The target was a bacterial regulatory protein of the MerR family, a group known for controlling transcription. Its binding site was mostly helical, with an oily, aromatic-rich surface bordered by polar and charged side chains.

Target sequence: MFTVNQLGKKYQLSRSTLLYYDKIGLLKPSARSDSNYRLYSSKDVQRMEKIATYRDAGLSLESIADILDSNESKSATVLEERLINLNQEISQLRQQQQRVVEMLGHNSLIRTAKTMNKEQWVNILKASGMDEQAMHKWHIEFERDLPEVHSDFLESLGCTAEEITEIKAWSTKK

The starting design was a 66-residue, three-helix minibinder: SAQERRDLEEVMRLFLEALKAVHRGDRAGAEEAMRQMQAVIDRTPDPEQAEFLAVRLQLVRFYLNQ

A model of the two together, with the target as the first chain:
Amino acid sequence: MFTVNQLGKKYQLSRSTLLYYDKIGLLKPSARSDSNYRLYSSKDVQRMEKIATYRDAGLSLESIADILDSNESKSATVLEERLINLNQEISQLRQQQQRVVEMLGHNSLIRTAKTMNKEQWVNILKASGMDEQAMHKWHIEFERDLPEVHSDFLESLGCTAEEITEIKAWSTKK
Amino acid sequence: SAQERRDLEEVMRLFLEALKAVHRGDRAGAEEAMRQMQAVIDRTPDPEQAEFLAVRLQLVRFYLNQ
């Protein structure tokens, strides 16, 4: 059996945090000592371990309670919602970064876009299994309609001037 | 995966459609395509793929604000 102090030391949580978990029903002690101290069983420690894991993923205490007290399909839904929220927060931070880059100068955005090299692009396409014919048609359409922007896109991928010339050449054949 | 392929193909289509909308002065069309690109980014579990897609969205936003 673990006391509040022993459990707090193990998970680096304050006494007040563990008392709050008891108050809201997230983690209740299995017993009380003769002196009325909270006592946590091995099952309570296993539940606390799961709480700590979900806390490390940034889930709210409410979401953690939902996962621990629900079926497997609810758990998947909660985690999928967390993923969506994380990606939205990252996108908001990227928008802030873009605004700062624009304040510094317009050419800074093109330099930022070059953070992904040609090798990463090719690996993403290969991993996706994207059809080579579809890629050629996409480049042909791009070159036909927006030739200068097509060059900027290829440069943003780190393509060499020779590679850009080759791609634009076969993209312009009828 | 098949879902990753469909998502990548969708964003590539949306990227080109957004740039064409910017070129013709159709701000509403560009912003709609950008919202759809964001939806794909939001559901992308692979961080490297999500970052790749987000950089493409930033390029559209750059051209839209010129």
């Amino acid at each position: 059996m673990f006391t509040v102090n022993q459990l707090g030391k193990k998970y680096q949580l304050s006494r007040s945090t563990l008392l709050y978990y008891d108050k809201i029903g997230l983690l209740k002690p299995s017993a009380r000592s003769d002196s009325n101290y909270r006592l946590y069983s091995s099952k309570d420690v296993q539940r606390m371990e799961k709480i700590a894991t979900y806390r490390d993923a940034g889930l709210s205490l409410e979401s953690i309670a939902d996962i621990l007290d629900s079926n497997e399909s609810k758990s998947a839904t909660v985690l999928e919602e967390r993923l969506i929220n994380l990606n939205q927060e990252i996108s908001q931070l990227r928008q802030q970064q873009q605004r700062v880059v624009e304040m510094l100068g317009h050419n800074s955005l093109i330099r930022t876009a070059k953070t992904m090299n040609k090798e990463q692009w090719v690996n993403i396409l290969k991993a996706s299994g994207m059809d080579e014919q579809a890629m050629h048609k996409w480049h042909i359409e791009f070159e036909r309609d927006l030739p200068e922007v097509h060059s900027d896109f290829l440069e943003s991928l780190g393509c060499t001037a020779e590679e850009i010339t080759e791609i634009k050449a076969w993209s312009t054949k009828k | 995966s098949a879902q990753e392929r469909r998502d990548l193909e969708e964003v590539m289509r949306l990227f080109l459609e957004a740039l064409k909308a910017v070129h013709r002065g159709d701000r509403a069309g560009a912003e709609e395509a950008m919202r759809q690109m964001q939806a794909v980014i939001d559901r992308t579990p692979d961080p490297e793929q999500a970052e790749f897609l987000a950089v493409r969205l930033q390029l559209v936003r750059f051209y839209l604000n010129q």

All structures and binding outcomes here were computed, with no laboratory measurement behind them. Each round made one change to the working design, the best so far.

## Round 1: Gln66His

Gln66, at the binder's tail, had no steady contact with the target. Replacing it with histidine left predicted binding about level. His66 found no lasting partner either, and the glutamine stayed.

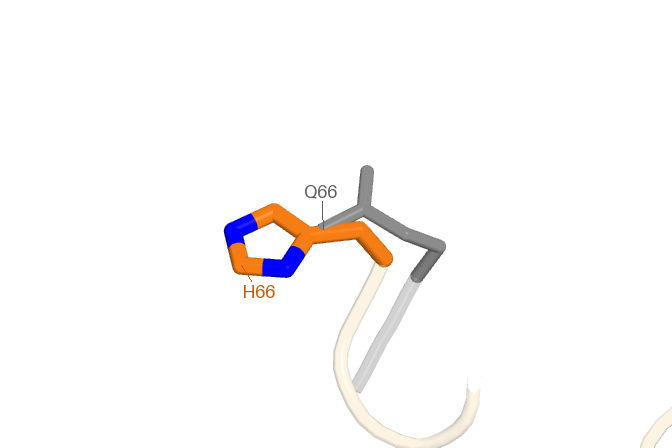
Gln66His, with the old binder overlaid on the new pose and no target residue near enough to draw; close-ups show old side chains gray, new ones orange and target residues blue. In every panel, a dashed line is a polar contact in that particular model; some don't hold up in repeat predictions, and the text doesn't count them.

## Round 2: Arg5Leu

In the binder's first helix, Arg5 rested against the target's Gly129 and Met130. Leucine made little difference to the prediction and was not kept. It held both contacts and added Ser128, suggesting that this loop needed no positive charge.

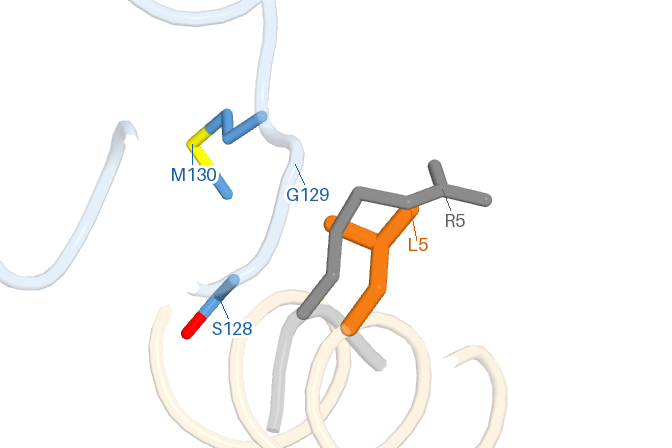
Arg5Leu beside target Ser128, Gly129 and Met130.

## Round 3: Tyr63Arg

Tyr63, in the binder's third helix, leaned on the target's Val149 and hydrogen-bonded to Asp152. With arginine, the prediction hardly moved. Arg63 still met Val149 and formed a salt bridge to Asp152, apparently an even trade of polar interactions. Tyrosine remained.

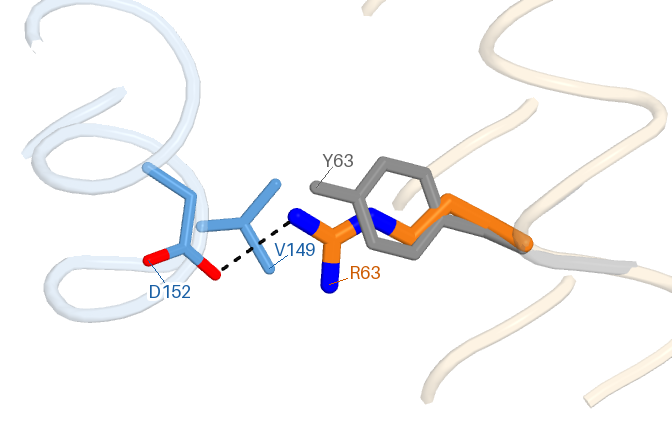
Tyr63Arg near target Val149 and Asp152, with the old binder overlaid on the new pose.

## Round 4: Phe52Pro

Earlier in that helix, Phe52 nestled against the target's Met116, Trp121 and Ile124. Proline was predicted to diminish binding sharply and was discarded. No reliable bound arrangement emerged. Proline lacks the backbone hydrogen needed for helical bonding, so it probably distorted the helix.

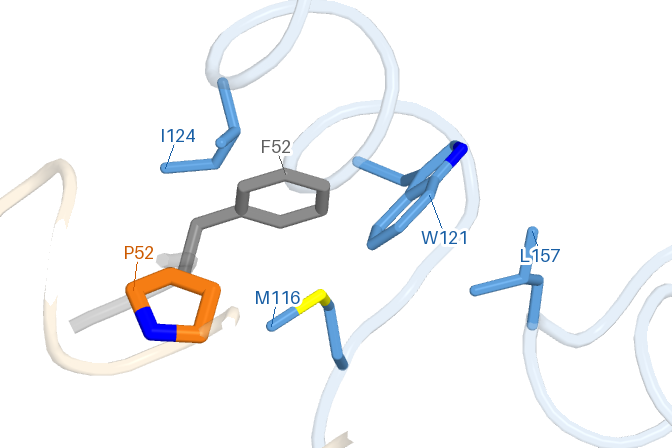
Phe52Pro with target Met116, Trp121, Ile124 and Leu157.

## Round 5: Asp42Tyr

Asp42, in the binder's second helix, made a backbone hydrogen bond with the target's Asn87 and also bonded to Gln88. Tyrosine came out roughly even in the prediction and was set aside. It lost those bonds and only grazed Ser91, so they were perhaps dispensable.

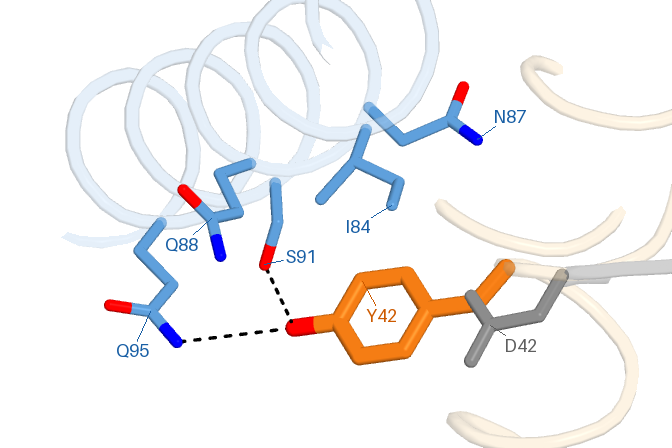
Asp42Tyr with target Ile84, Asn87, Gln88, Ser91 and Gln95.

## Round 6: Leu8Tyr

Leu8, in the binder's first helix, lay against the target's Ile124, Leu125 and Met130. The tyrosine variant came out far behind in the prediction, and leucine stayed. The model could not place this binder with confidence. One possible cause was a polar hydroxyl left without a partner among oily side chains.

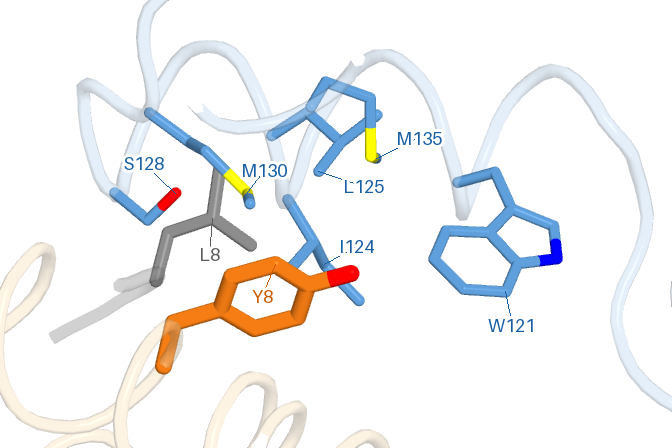
Leu8Tyr among target Trp121, Ile124, Leu125, Ser128 and Met130.

## Round 7: Leu59Met

Leu59, in the binder's third helix, only brushed the target's Ser156. Methionine was predicted to boost binding and joined the working design. Met59 lightly touched Leu109, Asp152, Phe153 and Ser156. Meanwhile, the binder's Phe62 gained the target's Val101 and Gly105, and its Gln58 bonded to the target's Gln97. The longer, flexible side chain may have helped the helix settle, although its own contacts were faint.

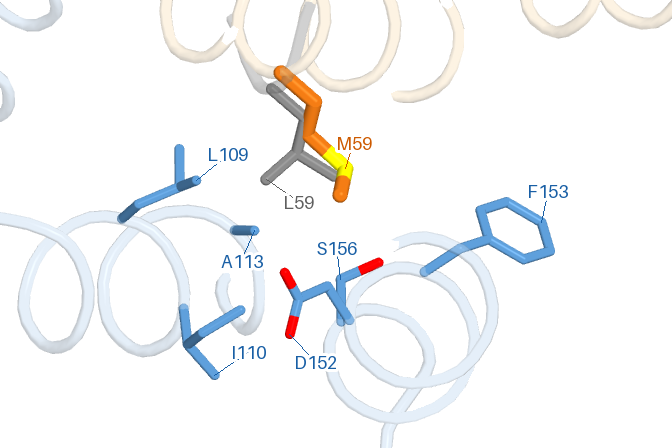
Leu59Met near target Leu109, Asp152, Phe153 and Ser156.

## Round 8: Tyr63Arg

Arginine was tried again at binder position 63, where tyrosine now touched the target's Leu109 and Val149 and bonded to Asp152. Predicted binding was essentially unchanged, so tyrosine stayed. Arg63 lost Leu109 but held Val149 and paired with Asp152, which again seemed an adequate substitute.

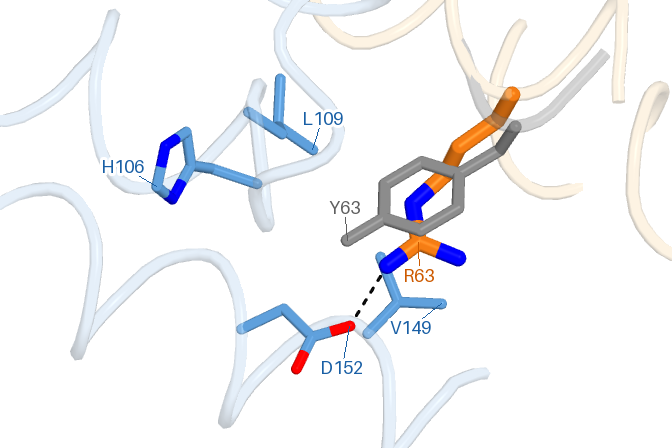
Tyr63Arg with target His106, Leu109, Val149 and Asp152.

## Round 9: Phe62Glu

The binder's neighboring Phe62 spread across the target's Val101, Glu102, Gly105, His106 and Leu109. Changing it to glutamate put the design behind in the prediction, and it was dropped. Glu62 merely skimmed Leu109 and Ala113, and the salt bridge from binder Glu51 to target Arg94 disappeared. A charged side chain was likely a poor replacement for a broad ring on this partly nonpolar surface.

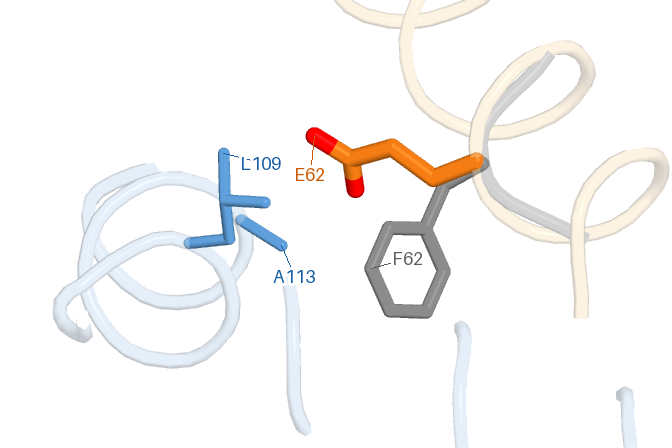
Phe62Glu near target Leu109 and Ala113, with the old binder overlaid on the new pose.

## Round 10: Leu8Trp

The binder's Leu8, at this stage touching the target's Ile124 and Ser128, became tryptophan. The prediction showed neither a clear gain nor a loss, and leucine was retained. Trp8 kept both contacts and added Trp121, Leu125 and Met130. Bulk alone therefore seemed unlikely to explain tyrosine's result, though the working design had changed between those rounds.

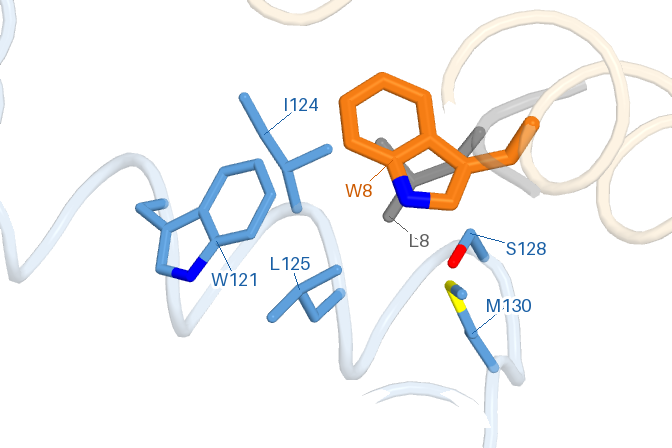
Leu8Trp against target Trp121, Ile124, Leu125, Ser128 and Met130.

## Round 11: Arg56Met

Arg56, in the binder's third helix, rested on the target's Phe153. The methionine variant came out ahead in the prediction and became the working design. Met56 lay against Trp121 instead, and the binder's Met12 regained the target's Met130, though some third-helix contacts lapsed. Methionine plausibly suited these aromatic surroundings by offering reach without a charge to bury.

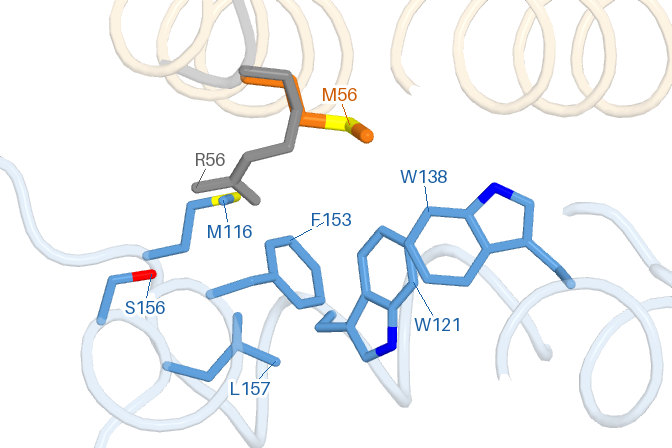
Arg56Met with target Met116, Trp121, Trp138 and Phe153.

## Round 12: Arg5Lys

The binder's Arg5, still against the target's Gly129 and Met130, was changed to lysine. Predicted binding held steady, and arginine stayed. Lys5 touched only Gly129. Together with the leucine result, this suggested an undemanding position.

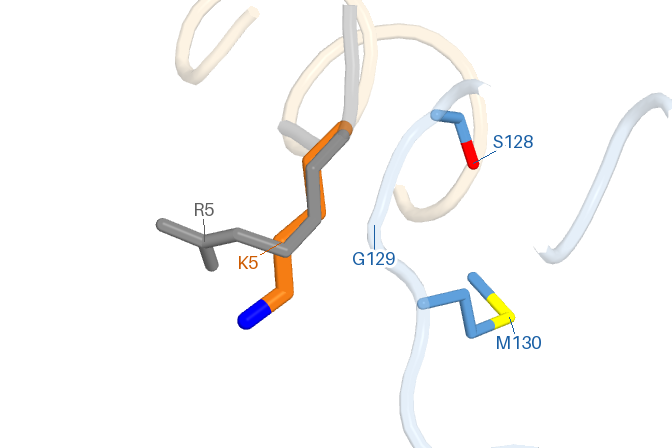
Arg5Lys beside target Ser128, Gly129 and Met130.

## Round 13: Phe52Val

The binder's Phe52, still on the target's Met116, Trp121 and Ile124, was changed to valine. This was predicted to boost binding and was carried forward. Val52 kept the same partners, while the binder's Gln49 also reached the target's Ile124. A smaller nonpolar group may have allowed a closer fit while leaving the helical backbone bonding intact, unlike proline.

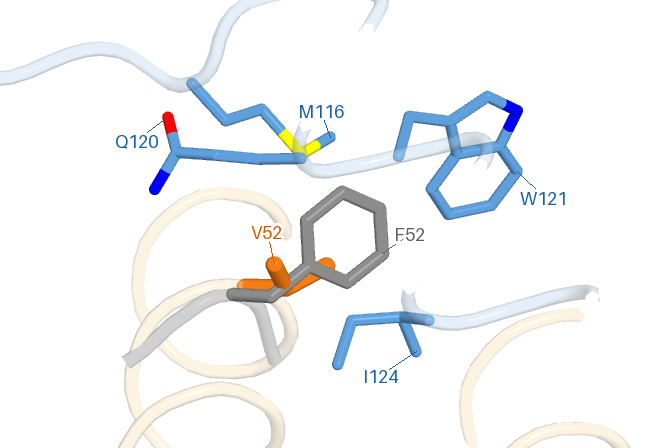
Phe52Val with target Met116, Gln120, Trp121 and Ile124.

## Round 14: His23Lys

His23, late in the binder's first helix, touched the target's Leu146. Lysine finished about level in the prediction and was not adopted. It kept that contact and added a hydrogen bond to the backbone of Asp145. Such a bond may have gained little if it simply replaced one to water.

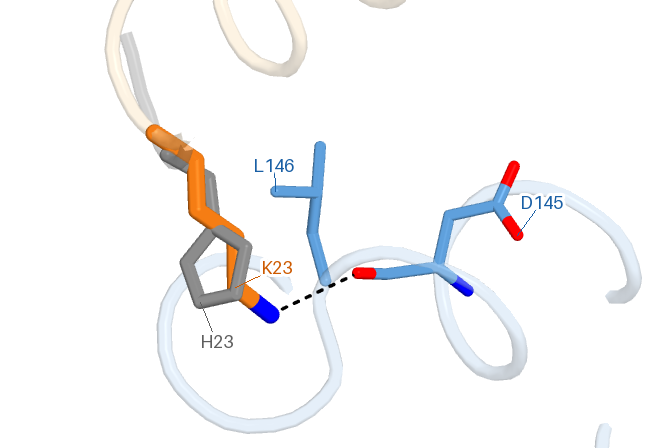
His23Lys beside target Asp145 and Leu146.

## Round 15: Tyr63Phe

Phenylalanine removed the hydroxyl from the binder's Tyr63, which sat against the target's Val149 and hydrogen-bonded to Asp152. The change was predicted to diminish binding, so tyrosine stayed. Phe63 touched Asp152 without bonding and lost Val149, while the binder's Leu19 lost the target's Leu146 and Val149. Since arginine had been tolerated, the likely requirement was a hydrogen-bond donor for the aspartate.

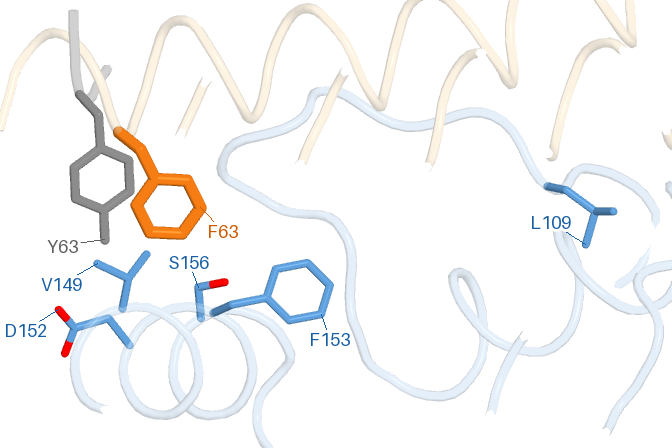
Tyr63Phe with target Leu109, Val149, Asp152 and Phe153.

## Round 16: Ile41Val

Ile41, in the binder's second helix, made a backbone hydrogen bond with the target's Asn87. Valine had no appreciable effect on the prediction, and isoleucine remained. The bond persisted, presumably because it did not depend on the trimmed side chain.

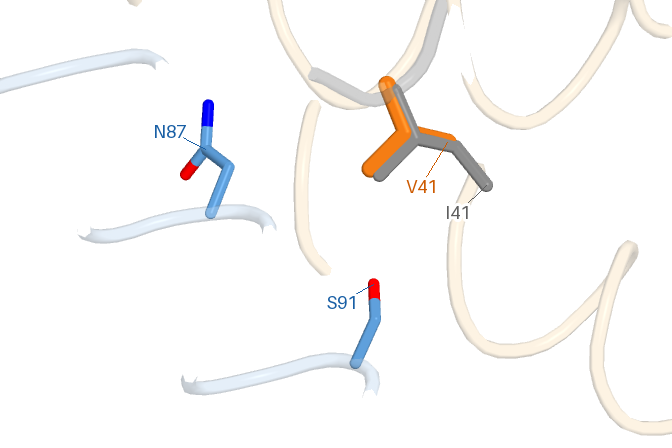
Ile41Val near target Asn87 and Ser91.

## What the target wants

The best design carried Phe52Val/Arg56Met/Leu59Met and came out far ahead of the start in the prediction, with a confidently modelled interface.

Final sequence: SAQERRDLEEVMRLFLEALKAVHRGDRAGAEEAMRQMQAVIDRTPDPEQAEVLAVMLQMVRFYLNQ

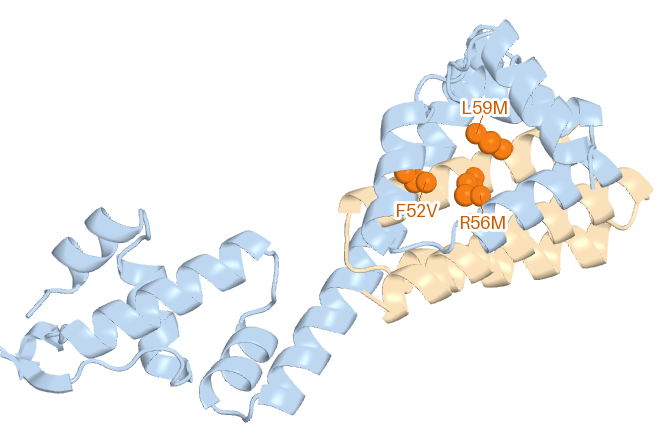
The final complex, with the target pale blue, the binder pale orange and the changed side chains as orange spheres.

The predictions favored nonpolar side chains along the binder's third helix: a compact valine at 52 against the target's Met116, Trp121 and Ile124, and flexible methionines at 56 and 59 reaching Trp121, Leu109 and Phe153. They preferred phenylalanine to glutamate at 62, and at 63 a donor for the target's Asp152, either tyrosine or arginine.

On the first helix, position 8 accepted leucine or tryptophan. The binder's Met12, Phe15, Leu16 and Leu19 covered the target's aromatic patch around Trp138 and Phe142, and its Lys20 paired with the target's Glu141 and Asp145, but these positions were never varied. Binder positions 5, 23, 41, 42 and 66 tolerated the changes tried. The predictions argued most strongly against proline at 52 and tyrosine at 8, and also against putting glutamate at 62 or leaving the target's Asp152 without a polar partner at 63.